A nanobody against a Pseudomonas DUF1652 domain-containing protein

The nanobody covered a patch of the Pseudomonas DUF1652 domain-containing protein where a strand and its adjoining loop lay beside a helical face bearing acidic, histidine and hydrophobic side chains. All structures and binding outcomes here were computational estimates, and none was measured.

Target: MFLSALELRNIVESSFLPKRCQCTLSPDLSMTVKVYSDNETDHLDLCVTGIDAHRLNGCREINHLIAELRTDLEHKTHSQLLSPKSKAH

Starting nanobody: DVQLVESGGGLVHPGGSLRLSCAASGRTSSISRMGWFRQAPGKDREFVAAIKWRFGALYYADSVQGRFTISRDNDKNSVYLQMNSLKPEDTAVYYCAAGENRGLGIPLGKADYWGRGTQVTVSS

Folding the sequences together gives this model.
């Protein structure tokens, strides 16, 4: 693996500050990222599991993951998951 | 283009389990994510679960977290939804959806292809 488990967790968790983020990495290198709501300590704004840390083999790959997670967080908090645009006709 | 075919729907008692399958065929090489949505009568369609190809990331709606599991067949363009501890509130038509690779940051709810749906009914 490119980084130690501790280094990877620190990078991912710090990427969401000031929001509280918990990143866990299992022995089989499956990663879970939880981003908590600002207004409730146990409510999750984002929970993503099954991330294959074997694929996080460079800074570019880690930056891609963080960008995807941030986009998912924004859309989850705006509740736009159900409304595909412009299918009206 | 891409065709999505759902299967595995049916009638089940509360607390029961059901496994949905979705097979993608056609021009599937551009597909980068697949997932499930559901629609109960008189309600808006809502997100259930999704998987993205790039990192294998799994996403679940709060209402199904811990009860449903999405998975992907590594050898096929197929996804599965294992639904456990089913409740009457889970009754709906379940739709498979798929999205093409459009760069970084594609919203989970933005799908390019939809299946015809499969009925899931949870009733005592």
């Amino acid at each position: 693996m490119f980084l130690s488990a501790l280094e990877l967790r620190n990078i991912v968790e710090s990427s969401f500050l000031p929001k509280r983020c918990q990143c866990t990495l299992s022995p089989d290198l499956s990663m879970t990222v939880k981003v908590y709501s600002d207004n409730e300590t146990d409510h999750l704004d984002l929970c993503v599991t099954g991330i294959d840390a074997h694929r996080l083999n460079g800074c570019r790959e880690i930056n891609h993951l963080i960008a995807e997670l941030r986009t998912d967080l924004e859309h989850k908090t705006h509740s736009q998951l159900l409304s595909p645009k412009s299918k009206a006709h | 283009d891409v065709q999505l075919v759902e299967s595995g729907g049916g009638l089940v008692h509360p607390g029961g389990s059901l496994r949905l399958s979705c097979a993608a065929s056609g021009r599937t090489s551009s597909i980068s994510r697949m997932g499930w949505f559901r629609q109960a009568p008189g309600k808006d369609r809502e997100f259930v679960a999704a998987i993205k190809w790039r990192f294998g990331a799994l996403y679940y709606a709060d209402s199904v977290q811990g009860r449903f599991t999405i998975s992907r067949d590594n050898d096929k363009n197929s996804v599965y939804l294992q639904m456990n501890s089913l409740k009457p509130e889970d009754t709906a038509v379940y739709y498979c959806a798929a999205g093409e690779n459009r760069g970084l940051g594609i919203p989970l709810g933005k799908a390019d292809y939809w299946g015809r749906g499969t009925q899931v009914t949870v009733s005592s």

Numbering ran sequentially along each chain, not by an antibody scheme. The nanobody's CDR2 loop made most of the initial contacts, with CDR3 reaching the helical face. Every edit was to the nanobody, and each variant was built on and compared with the incumbent, the best design so far.

The first variant changed Y to F at position 59 and L to I at 108. Y59, in CDR2, had packed on target V48 and D72 and hydrogen-bonded to D72; L108, in CDR3, had no stable contact. On this prediction, the pair would weaken binding. F59 kept only V48, and I108 stayed free, suggesting that the tyrosine hydroxyl mattered.

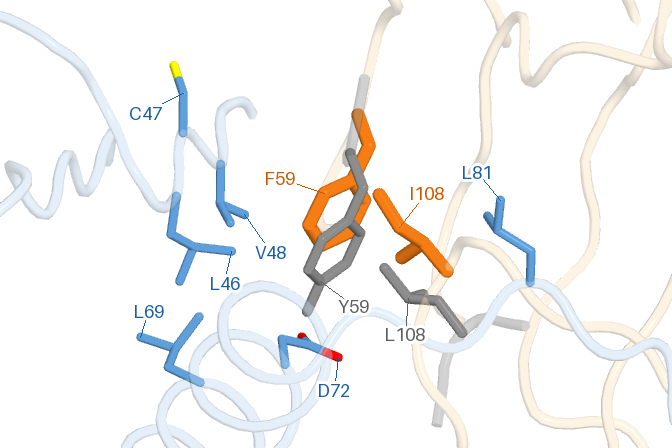
Y to F at 59 and L to I at 108 near target V48 and D72, with old side chains gray, new ones orange and target residues blue. Each close-up shows one of several predicted models, with close polar atoms joined by dashes; only those that persist from model to model count as bonds in the text.

Next came Y to D at position 59, replacing the ring on target V48 and D72, and P to K at 107, which had rested on target H75. The predicted effect was strongly unfavorable. No reliable pose emerged; an aspartate beside D72 might have been repelled.

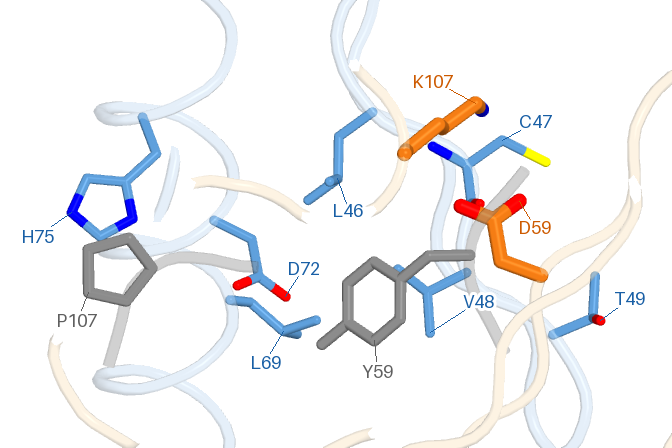
Y to D at 59 and P to K at 107, with target V48, D72 and H75.

Another variant combined F to L at position 55, L to M at 58 and L to P at the uncontacted 108. F55 had packed on target L56, H64, L65 and E68, and L58 on target T49 and G50; their backbones bonded to those of D52 and T49, respectively. Owing to these edits, the modelled complex weakened greatly. Its arrangement was uncertain, so no single edit could be blamed.

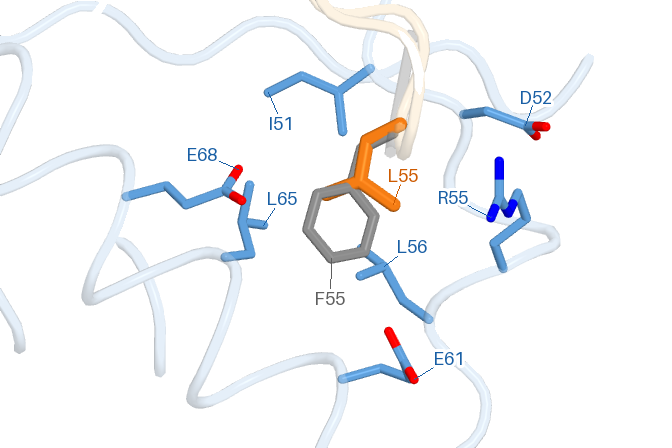
F to L at 55, with target L56, L65 and E68.

R to L at position 54 accompanied P to I at 107, the contact with target H75. R54 had hydrogen-bonded through the backbone to target R55 and formed a salt bridge with E68. Predicted affinity appeared far lower than the incumbent's. The nanobody found no dependable placement, and leucine could not have supplied that salt bridge.

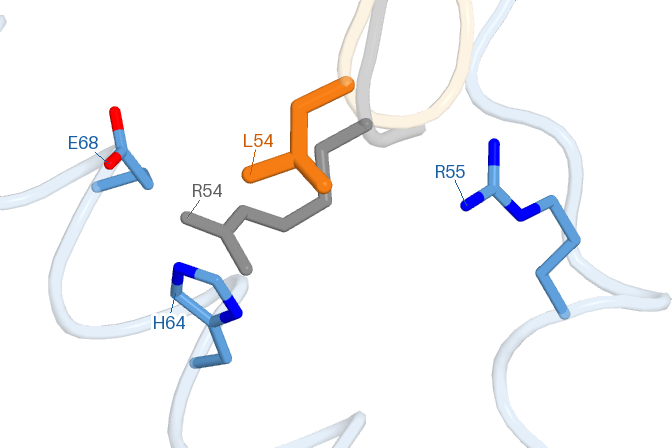
R to L at 54, with target R55, H64 and E68.

The same arginine was replaced in R to Q at position 54, alongside G to T at 105 and I to D at 106. G105 had grazed target T71, while I106 had no lasting partner. This variant was expected to lose much affinity. With no trustworthy pose, the lost charge and the CDR3 edits remained equally suspect.

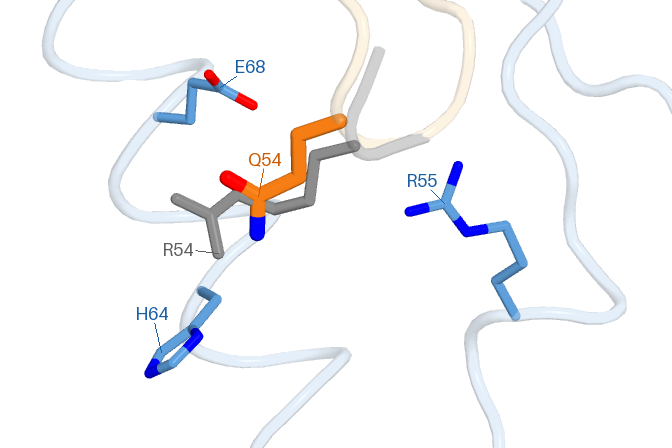
R to Q at 54, with target R55, H64 and E68.

K to S at position 52 replaced a lysine paired with target D72. It came with G to N at 105, near target T71, and G to P at the uncontacted 109. On this prediction, binding would be weaker. The pose shifted: S52 hydrogen-bonded to target E68, N105 bonded to and packed on H75, and P109 stayed free. Nanobody R33 gained salt bridges with E68 and D72, but L58 lost its packing on T49. The new polar contacts apparently did not repay the rearrangement.

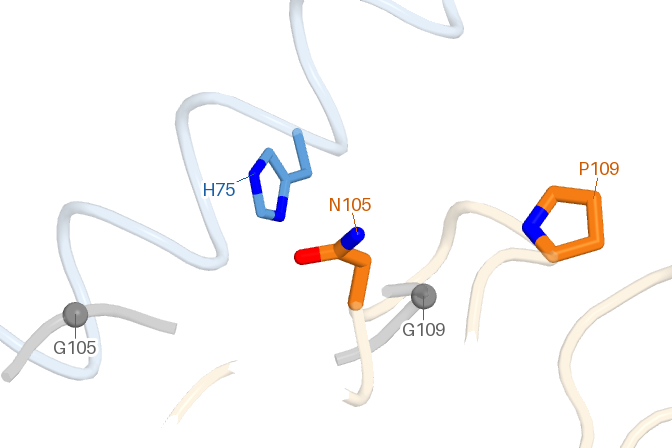
G to N at 105 and G to P at 109 with target H75, the old binder overlaid on the new pose.

L to F at position 104 enlarged a CDR3 residue that had only brushed target A67 and E68. The computed effect was unfavorable. Yet F104 packed on target H64 and A67, and nanobody K52 gained a salt bridge with E68. These added contacts did not explain the loss.

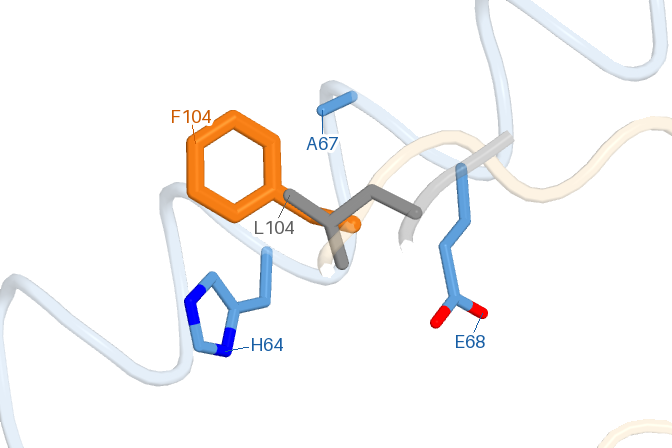
L to F at 104, with target H64, A67 and E68.

R to T at position 54, L to T at 58 and Y to V at 59 together replaced CDR2 residues touching target R55, E68, T49, G50, V48 and D72. With these edits, the predicted complex weakened sharply. No pose was convincing, perhaps because short, branched side chains could not span the same distances.

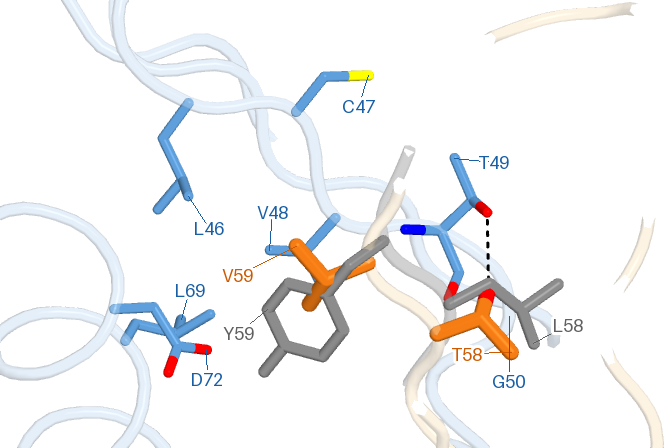
L to T at 58 and Y to V at 59, with target V48, T49, G50 and D72.

The next variant carried A to F at position 57, Y to R at 59 and D to P at 112. A57 had lightly touched target V48 through I51, Y59 had bridged V48 and D72, and D112 had no regular contact. Its modelled affinity seemed far below the incumbent's. The pose was unresolved; crowding at 57 and loss of the tyrosine were both plausible causes.

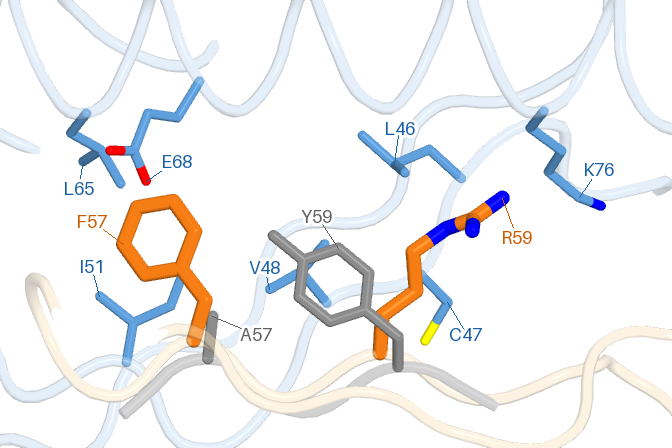
Y to R at 59 and A to F at 57, with target V48, I51 and L65.

Y to W at position 59 put a larger ring at the site between target V48 and D72, joined by L to I at 108 and G to R at 109, both without stable contacts. The variant was predicted to lose a great deal of affinity. It had no credible pose. Since I108 had also appeared in the milder F59 variant, the tryptophan or arginine probably did the extra harm.

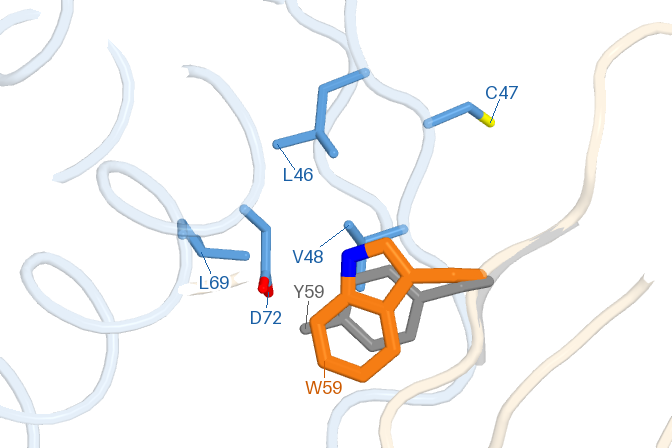
Y to W at 59, overlaid on the earlier design's pose, with target V48, L69 and D72.

F to L at position 55 returned, now with P to I at 107, altering the packing on target L56, H64, L65 and E68 and on H75. On this prediction, binding would be much weaker. Placement was again uncertain. Leucine may have filled the phenylalanine's site poorly, although it was never tested alone.

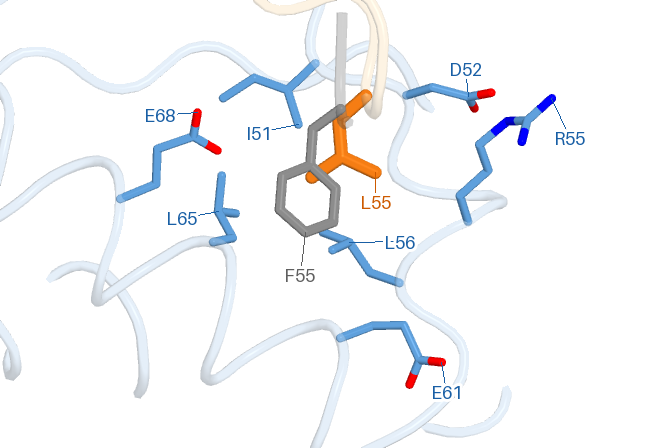
F to L at 55, with target L56, L65 and E68.

L to K at position 58 changed the residue that had packed on target T49 and G50 and shared a backbone hydrogen bond with T49. The predicted effect was favorable, and this variant became the incumbent. In a shifted pose, K58 kept the backbone bond but lost the packing. Hydrophobic contact there thus seemed dispensable, though the contacts did not account for the gain.

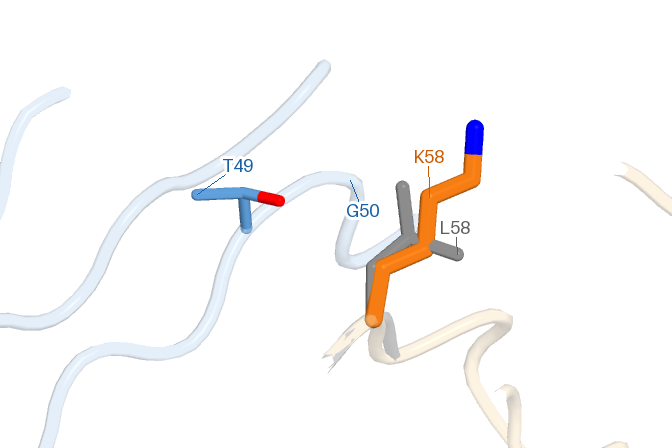
L to K at 58, with target T49 and G50.

On this background, R to K at position 54 came with K to T at 110. R54 now hydrogen-bonded to target H64 as well as R55, and K110 skimmed target L82. With these edits, the modelled complex held about as before, and the incumbent stayed. K54 kept only the backbone bond to R55, while T110 brushed L82 and S83. The bond to H64 seemed to count for little here.

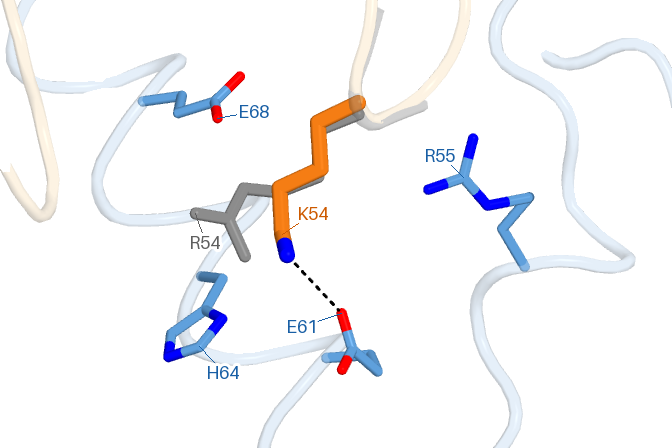
R to K at 54, with target R55, H64 and E68.

R to P at position 54 replaced that same partner of target R55 and H64, together with G to P at 109, which had grazed target L81 to S83. Computed affinity appeared lower than the incumbent's. P54 kept the backbone bond and packed on H64, and P109 barely reached L81. Lost charge or stiffening of either loop might have been responsible.

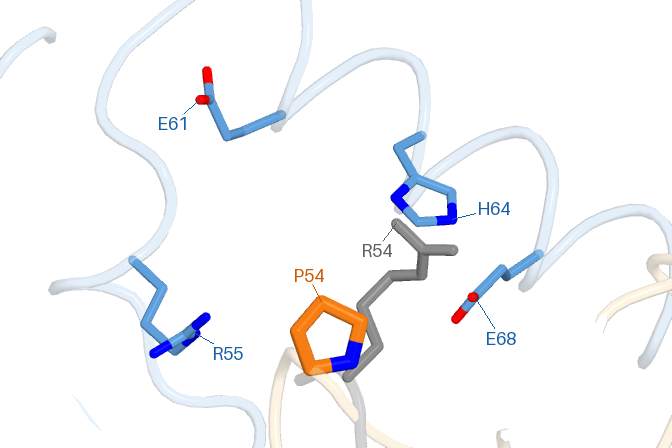
R to P at 54, with target R55, H64 and E68.

A to V at position 57, Y to E at 59 and L to W at 108 followed. A57 had skirted the target strand, Y59 had engaged target L46, V48 and D72, and L108 had brushed target L81. The variant was expected to lose affinity heavily. No pose could be trusted; glutamate, like aspartate earlier, may have suited the neighborhood of D72 poorly.

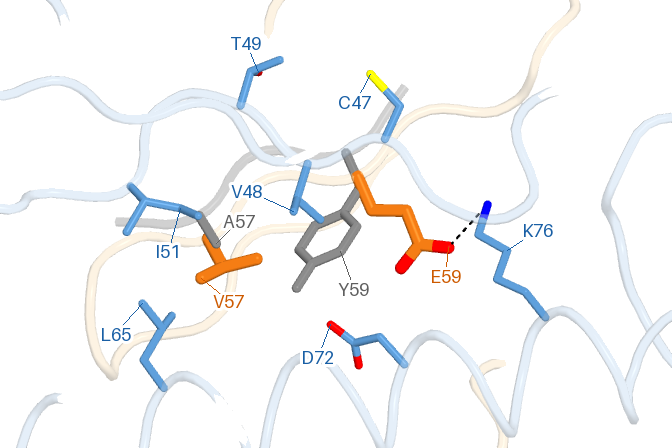
Y to E at 59 and A to V at 57, with target V48, I51 and D72.

CDR3 then received R to P at position 102, L to A at 104 and P to F at 107. R102 had no steady partner, L104 had packed on target H64, and P107 on H75. On this prediction, binding would be stronger, and all three edits were carried forward. The pose moved, and F107 packed on target L46, D72, H75 and K76. P102 grazed E68, A104 grazed H75, and nanobody L108 gained packing on S79. The ring's broad contact was a likely contributor, but no variant isolated it.

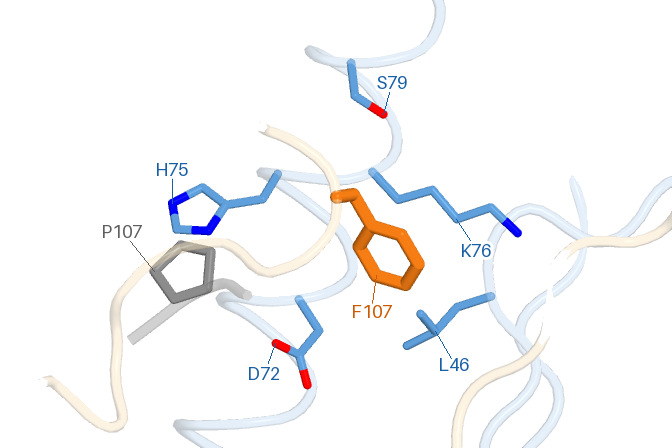
P to F at 107 with target L46, D72, H75 and K76, the old binder overlaid on the new pose.

R to K at position 54 was then paired with G to D at 105. R54 had by now combined its bond to target R55 with packing on H64 and a salt bridge to E68; G105 had barely met target H75. The computed effect was favorable, making this the incumbent. K54 hydrogen-bonded to R55 and H64 without the salt bridge, D105 packed on H75, and nanobody F55 lost packing on E61. Aspartate may have complemented the histidine, but the credit could not be divided.

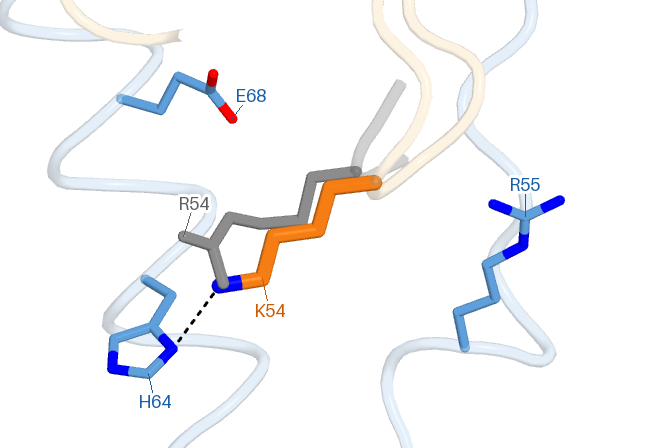
R to K at 54, with target R55, H64 and E68.

K to T at position 52 replaced the lysine now salt-bridged to target E68 and D72. It came with G to W at 99 and L to E at 108, neither in stable contact. After these edits, the predicted complex was about as strong as before, and the incumbent remained. None of the new residues held a contact, but nanobody R33 paired with both acids, apparently standing in for the lysine, and Y59 gained packing on target L46.

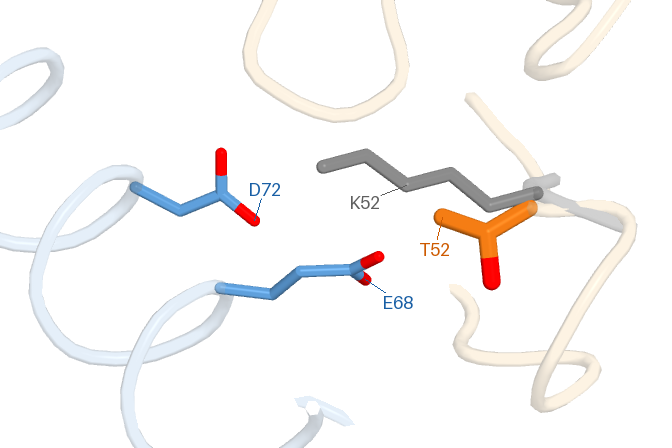
K to T at 52, with target E68 and D72.

K to T at position 52 and L to E at 108 were also combined with W to I at 53, where tryptophan had made a backbone hydrogen bond to target R55. Predicted affinity appeared far below the incumbent's. I53 lost that bond, T52 packed on target E68, and E108 brushed H75, H78 and S79. Nanobody R33 paired only with D72, and new contacts from Y59 to L46 and D105 to H75 did not compensate. Comparison with the preceding variant pointed to the loss of W53, although the two also differed at 99.

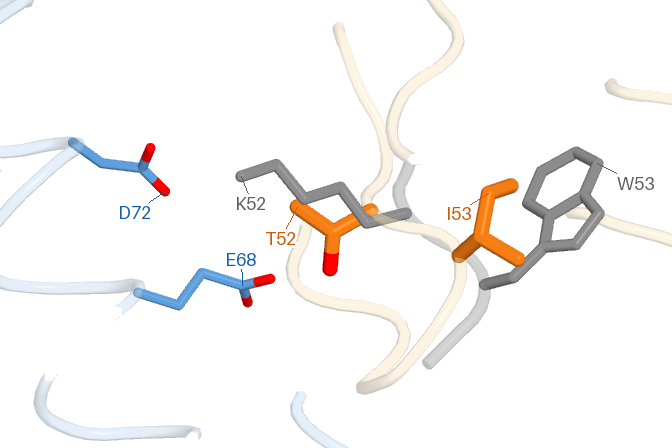
K to T at 52 and W to I at 53, with target E68 and D72.

The best design overall carried K54, K58, P102, A104, D105 and F107. It was predicted to bind far better than the start, with a confidently modelled interface that included a salt bridge from framework D62 to target K76.

Final nanobody: DVQLVESGGGLVHPGGSLRLSCAASGRTSSISRMGWFRQAPGKDREFVAAIKWKFGAKYYADSVQGRFTISRDNDKNSVYLQMNSLKPEDTAVYYCAAGENPGADIFLGKADYWGRGTQVTVSS

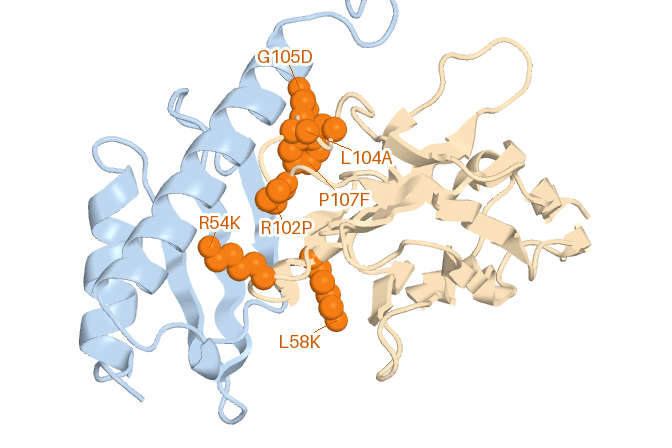
The final complex, target pale blue and nanobody pale orange, with side chains that differ from the start as orange spheres.

The predictions favored a CDR2 that kept its backbone bonds to target T49, D52 and R55. They favored tryptophan at 53, phenylalanine at 55 against target L56, H64 and L65, and tyrosine at 59, with its ring on V48 and its hydroxyl toward D72. Every variant replacing one of these aromatics fared worse, though always with other edits present. Lysine was preferred to leucine at 58, and position 54 did best with lysine or arginine, even without a salt bridge. Target E68 and D72 appeared to want a positive partner, supplied by nanobody K52 or R33. Around target H75, the favored CDR3 offered phenylalanine at 107 and aspartate at 105. The changes to avoid were phenylalanine at 104 and, less certainly, acids at 59, larger residues at 57 and uncharged ones at 54.